# Design review: a nanobody against a DUF2281 domain-containing protein

The nanobody covers a surface of the DUF2281 domain-containing protein made of helices and adjoining loops. The helices present aromatic rings, small aliphatic side chains and several charged groups, while the main loop carries histidines and basic residues.

Target sequence: MNEDNSKRIWAYMQKAGDRLAGKLPPSRHHPKGRNPYAHIAICVRSKFEMTYKEIPDERIDEVIEYIEHLVQNPS

Starting nanobody: EVQLVESGGGVVQPGGSLRLSCAASGFISDDYLMSWVRQAPGKGPEWVSWILDEGDNTFYADSVKGRFTISRDNSKNTLYLQMNSLRPEDTALYYCATDNLRDPYSYSSSQGTLVTVSS

Co-folded model of the target and the binder:
Amino acid sequence: MNEDNSKRIWAYMQKAGDRLAGKLPPSRHHPKGRNPYAHIAICVRSKFEMTYKEIPDERIDEVIEYIEHLVQNPS
Amino acid sequence: EVQLVESGGGVVQPGGSLRLSCAASGFISDDYLMSWVRQAPGKGPEWVSWILDEGDNTFYADSVKGRFTISRDNSKNTLYLQMNSLRPEDTALYYCATDNLRDPYSYSSSQGTLVTVSS
């Protein structure tokens, strides 16, 4: 992903984390609480099998759609 | 497993400054999201700041923007928080945490260091 699109996705991921704050169910793997920003980053990496910076520019809409799904389905 | 040890807490007057350090026992790379978290007495944890790499991707809670600066030095496996213009409401237990972005079950946190801002 080029630098401009990487910055756009990073900013979108931050705003999505703000929307998820307090909505993630508790986990025994995170006894002090879950980080919604880390959750989004980990989920995007798991879905696309690469970091957001490595995702091709033509897939940017796919990334945004997945992040929106994560916000609407906190798990 | 990464083990984390923080230092730099203490008592400071309002308007003062403190610098927190968090040393990691293992190798730290840009795959690690590193955070500073604080918990005031009787309150839940607040994610104060986090950093994904050596300075390109940072976040600050609105309550600390312009006053706190997060940084990391991967060559020293160390995370920092420079806290300026401290206020009584910044009084809390501060700890650092890591999430490995290549391992969804990886999470480590330090024990915490108390910061007290009192006149």

Residues are numbered sequentially along each chain, not by an antibody scheme. Structures and outcomes alike are computed rather than measured, with each effect judged by comparing predicted interfaces. Each step edits the best design so far and is compared with it.

## Step 1: S35I/N100Y

With S35I/N100Y, the design ranks worse than the start, and the edits are dropped. Both replace small polar side chains with larger, more hydrophobic ones. Neither design docks in a reliable orientation, so contacts cannot explain the decline.

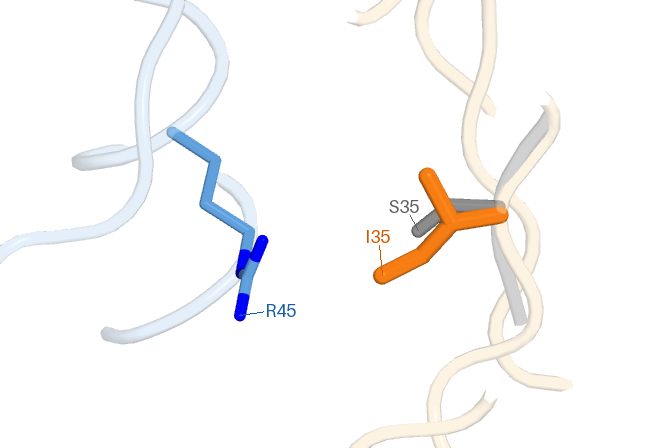
S35I near target Arg45, with the old binder laid onto the new pose, the old side chain gray, the new one orange and target residues blue. Each close-up shows one of several predicted models, with close polar atoms joined by dashes; the text follows the consensus of the predictions, so the two can differ.

## Step 2: N100S/Y105D

N100S/Y105D leaves the ranking about the same and is not kept. It shortens one side chain in the binder's CDR3 loop and swaps a ring there for an acid. The nanobody's placement remains uncertain.

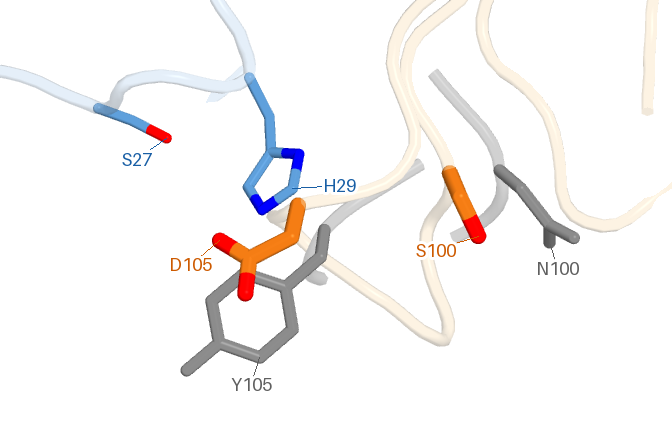
N100S/Y105D near target Ser27 and His29, with the old binder laid onto the new pose.

## Step 3: W50Y/R102Q

The predicted effect of W50Y/R102Q is neutral, so the starting design stays. The binder gets a smaller ring at the edge of CDR2 and loses a positive charge in CDR3, still without a trustworthy binding position.

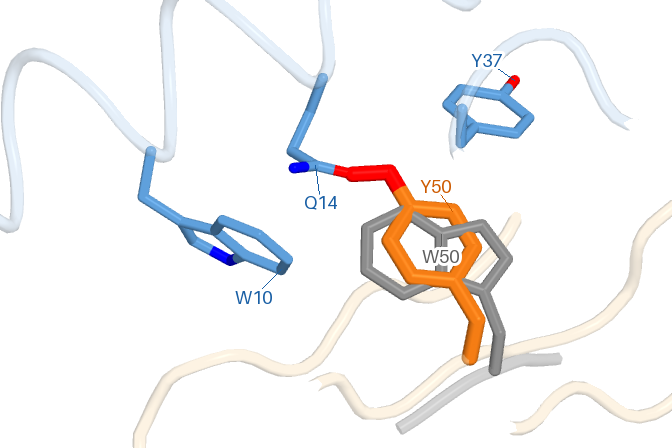
W50Y with target Trp10, Gln14 and Tyr37.

## Step 4: Y105T

The Y105T variant is predicted to bind about as well as the start and is set aside. The small Thr105 only grazes target His29. The tyrosine's contacts are unknown, because the starting design cannot be placed reliably.

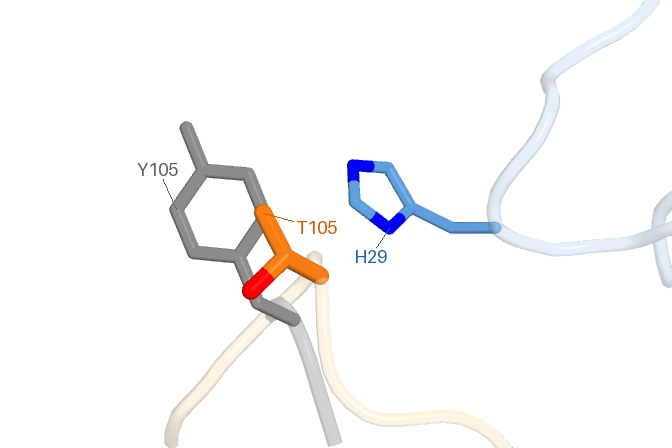
Y105T beside target His29.

## Step 5: L33F/N57S

With L33F/N57S, the nanobody is expected to be a far stronger binder, and it becomes the best design so far. Its previously uncertain placement is now defined. Phe33, in CDR1, rests against target Tyr37, Ala38 and Ala41. Ser57, in CDR2, lies against target Trp10 and Tyr52 and hydrogen-bonds to the latter.

The alanines plausibly leave room on the helix for a broad ring, while serine offers a compact polar group beside the aromatics. This step alone cannot divide the credit.

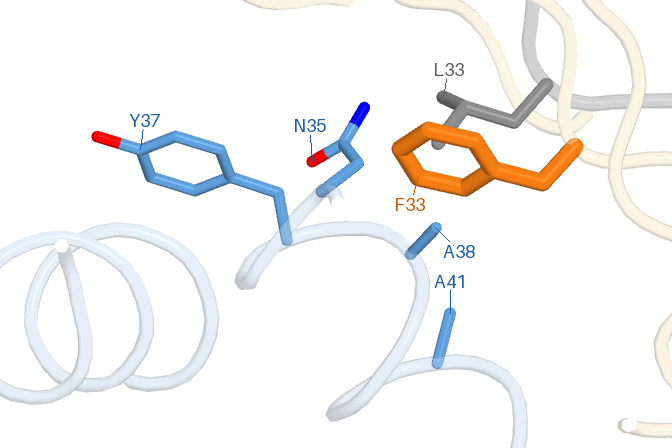
L33F with target Asn35, Tyr37, Ala38 and Ala41.

## Step 6: Y107H

The modelled interface improves with Y107H, which is carried forward. Both the old and new CDR3 rings sit against target His30. Elsewhere, binder Trp47 trades contact with target Gly33 for Pro36, and binder Asp99 loses its hydrogen bond to His30. The smaller ring may fit this loop more easily, but the contacts offer no clear explanation.

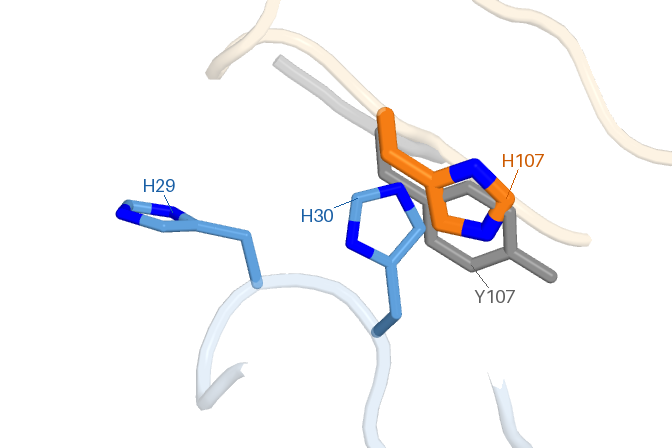
Y107H beside target His29 and His30.

## Step 7: G55S

G55S makes no appreciable difference to the ranking and is not adopted. Gly55, in CDR2, has no persistent contact with the target, and serine merely brushes target Lys53, apparently too lightly to matter.

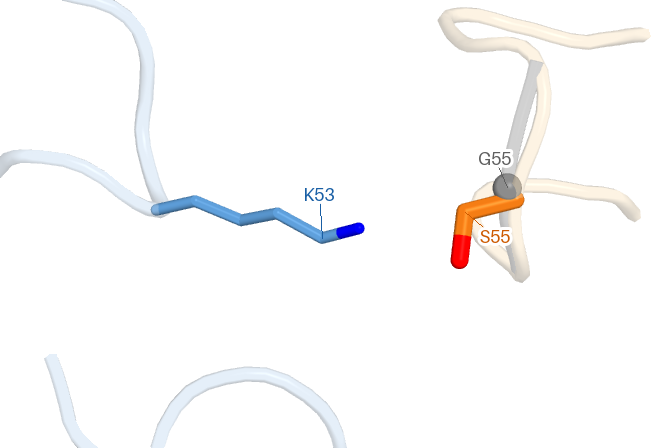
G55S near target Lys53.

## Step 8: Y105H/H107L

Y105H/H107L is predicted to bind far worse and is discarded. Binder position 105 still meets target His29, and 107 still meets His30, while binder Trp47 shifts from target Pro36 back to Gly33.

These modest changes do not account for so large a loss. Leucine may match His30 less well than a flat, polar ring does, but either edit could be responsible.

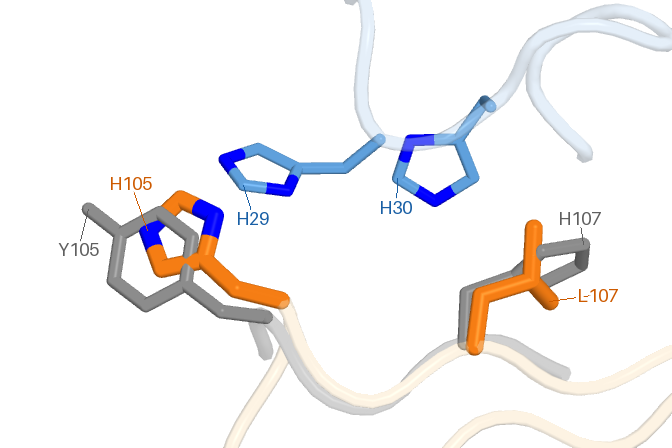
Y105H/H107L with target His29 and His30.

## Step 9: G55S/F59S

G55S/F59S ranks better, and both edits join the best design so far. Ser55 again adds a glancing contact with target Lys53. Ser59 touches target Gln14, as the phenylalanine did, and binder Ser110 loses a backbone hydrogen bond to target Lys32.

Since G55S alone is neutral in step 7, the gain points to F59S, by itself or in concert with Ser55. A small hydroxyl side chain may suit the polar glutamine better than a bulky hydrophobic ring.

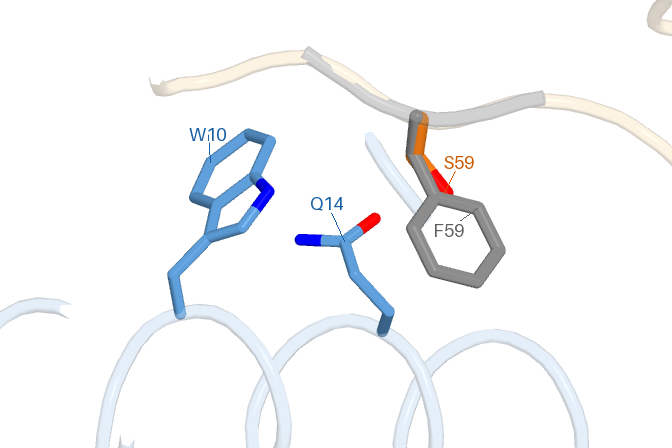
F59S with target Trp10 and Gln14.

## Step 10: S57N

The predicted effect of S57N is strongly negative, so Ser57 stays. The restored asparagine keeps serine's contacts with target Trp10 and Tyr52, including the hydrogen bond. Both it and binder Ser55 gain hydrogen bonds to target Lys53. Meanwhile, binder Asp56 loses its salt bridge to Lys53, along with a presumably unfavorable approach to target Glu3.

Extra hydrogen bonds do not guarantee a better design. The larger amide may fit poorly beside the aromatics and disturb the surrounding loop.

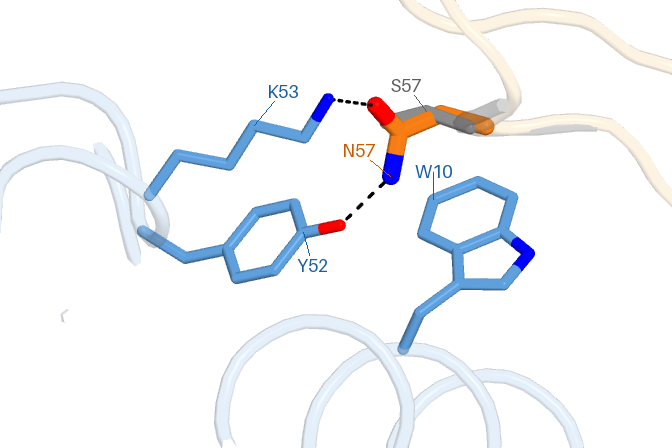
S57N with target Trp10, Tyr52 and Lys53.

## Step 11: L52R/S57G

Under L52R/S57G the modelled interface deteriorates sharply, and neither edit is kept. Binder Leu52 lies against target Trp10 and Tyr52, whereas arginine retains only Trp10. Gly57 hardly reaches either ring and loses serine's hydrogen bond.

The salt bridge from binder Asp31 to target Arg45 also disappears, although binder Ser110 regains its bond to target Lys32 and binder Asp56 moves clear of target Glu3. Thinner packing on the aromatics is a likely cause, as is placing arginine near a basic surface, but the edits are not separated.

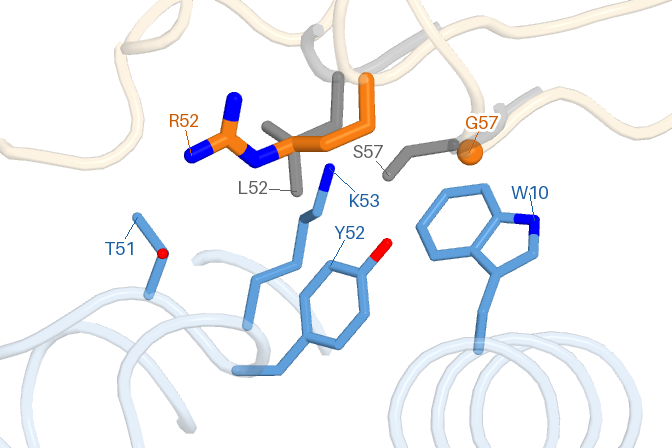
L52R/S57G with target Trp10, Thr51, Tyr52 and Lys53.

## Step 12: S57N/Y105D

S57N/Y105D is expected to give a much weaker binder and is rejected. Asn57 keeps serine's contacts and, along with binder Ser55, again hydrogen-bonds to target Lys53. Asp105 stays against target His29, where tyrosine sat, and adds a backbone hydrogen bond.

S57N alone produces a large drop, so the effect of Y105D is unclear. Binder Asp56 keeps its salt bridge here, which cautions against blaming step 10 entirely on losing that bridge.

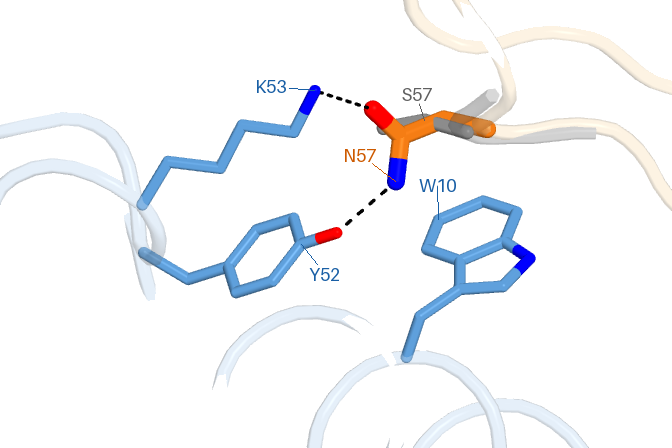
S57N beside target Trp10, Tyr52 and Lys53.

## Step 13: D31G/S55G

The design with D31G/S55G is predicted to bind worse and is not retained. Binder Asp31 forms a salt bridge with target Arg45 and Ser55 skims target Lys53, but neither glycine holds a lasting contact. Binder Asp53 also loses its bridge to Lys53, while binder Asp56 no longer approaches target Glu3. Lost charge pairing is a reasonable explanation, though added loop flexibility could contribute.

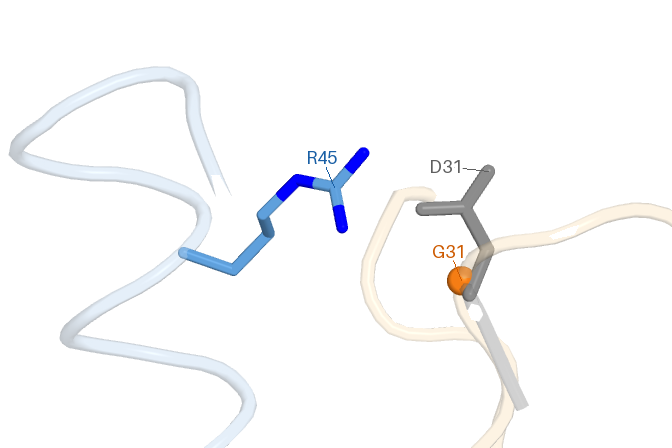
D31G near target Arg45.

## Step 14: S57N/S59F

S57N/S59F ranks far worse, leaving the best design so far unchanged. Asn57 still touches target Trp10 and hydrogen-bonds to Tyr52, adding a bond to Lys53, but it loses serine's close packing against Tyr52. Position 59 meets target Gln14 either way, and binder Asp56 moves away from target Glu3. The result agrees with the other Asn57 variants, and any added cost of Phe59 cannot be distinguished.

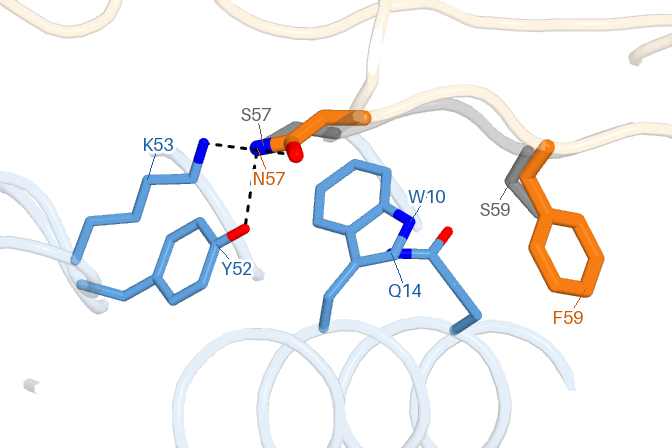
S57N/S59F with target Trp10, Gln14, Tyr52 and Lys53.

## Step 15: S59F/H107Y

For S59F/H107Y the predicted effect is negative, and the pair is dropped. Binder position 59 remains against target Gln14 and 107 against His30, so the contacts do not reveal the cause. Undoing these edits together is consistent with steps 6 and 9, without showing which matters more.

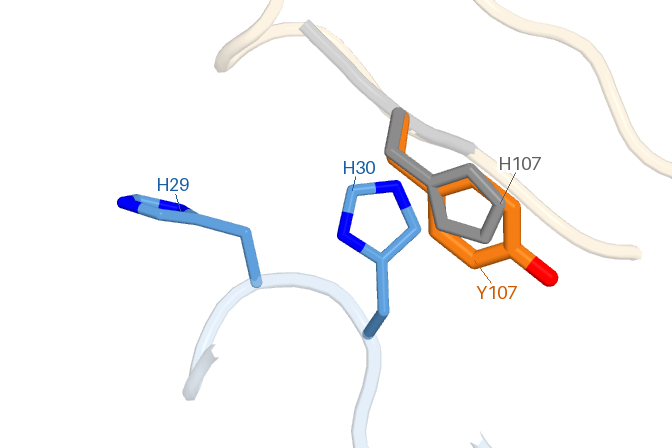
H107Y beside target His29 and His30.

## Step 16: F33L

F33L is predicted to bind worse, so Phe33 remains. The ring spans target Tyr37, Ala38 and Ala41, while leucine reaches only Ala38. A new hydrogen bond from binder Ser35 to target Asn35 does not compensate. This single edit isolates a benefit of Phe33, probably its wider coverage of the helix. With step 10, it indicates that both edits in step 5 contribute.

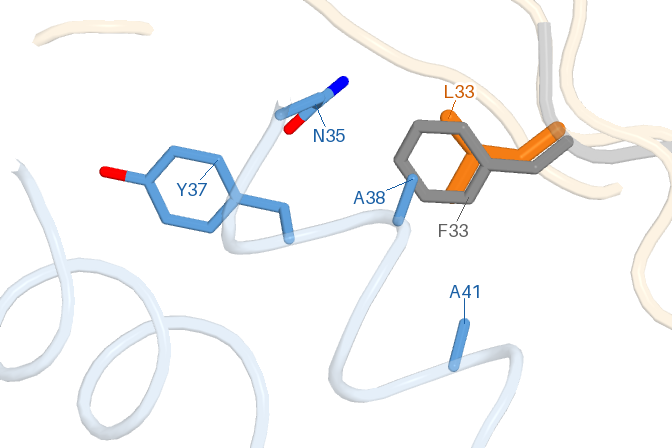
F33L with target Asn35, Tyr37, Ala38 and Ala41.

## The resulting design

The overall best is the design from step 9, carrying L33F/G55S/N57S/F59S/Y107H. It ranks far better than the start, and its interface is predicted with confidence.

Final nanobody: EVQLVESGGGVVQPGGSLRLSCAASGFISDDYFMSWVRQAPGKGPEWVSWILDESDSTSYADSVKGRFTISRDNSKNTLYLQMNSLRPEDTALYYCATDNLRDPYSHSSSQGTLVTVSS

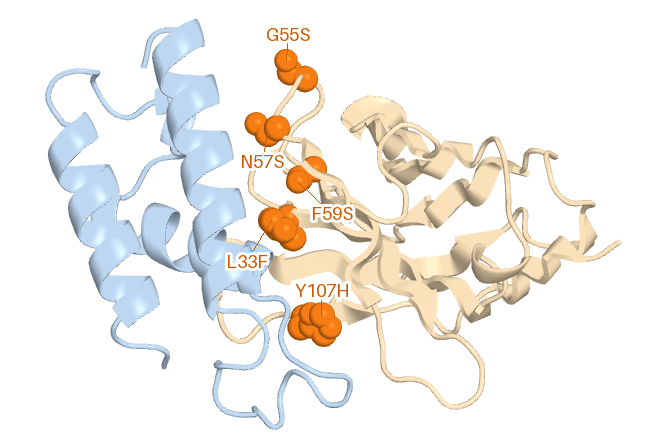
The whole final complex, with the target pale blue, the binder pale orange and side chains that differ from the start as orange spheres.

## What this target wants from a binder

The predictions most clearly favor a broad aromatic ring at binder position 33, covering target Tyr37, Ala38 and Ala41, and a small serine at 57, against target Trp10 and Tyr52. They also favor histidine at 107 beside target His30 and, with less direct evidence, serine at 59 beside target Gln14.

Unchanged residues carry much of the remaining modelled interface. Binder Trp50 and Leu52 cover the target's aromatics, and binder Trp47 lies along target Gly33 to Asn35. Binder Leu101 meets target Ala41, Ile42 and Arg45, and binder Tyr105 meets target His29. Acids complement the basic residues, with binder Asp31 pairing with target Arg45, and binder Asp53 and Asp56 with target Lys53.

The predictions argue against asparagine at 57, despite its extra hydrogen bonding, and against leucine at 33. They also disfavor L52R/S57G, Y105H/H107L and D31G/S55G, each judged only as a pair. Overall, they favor a binder that covers the hydrophobic patch, keeps its salt bridges and places compact polar side chains at 57 and 59.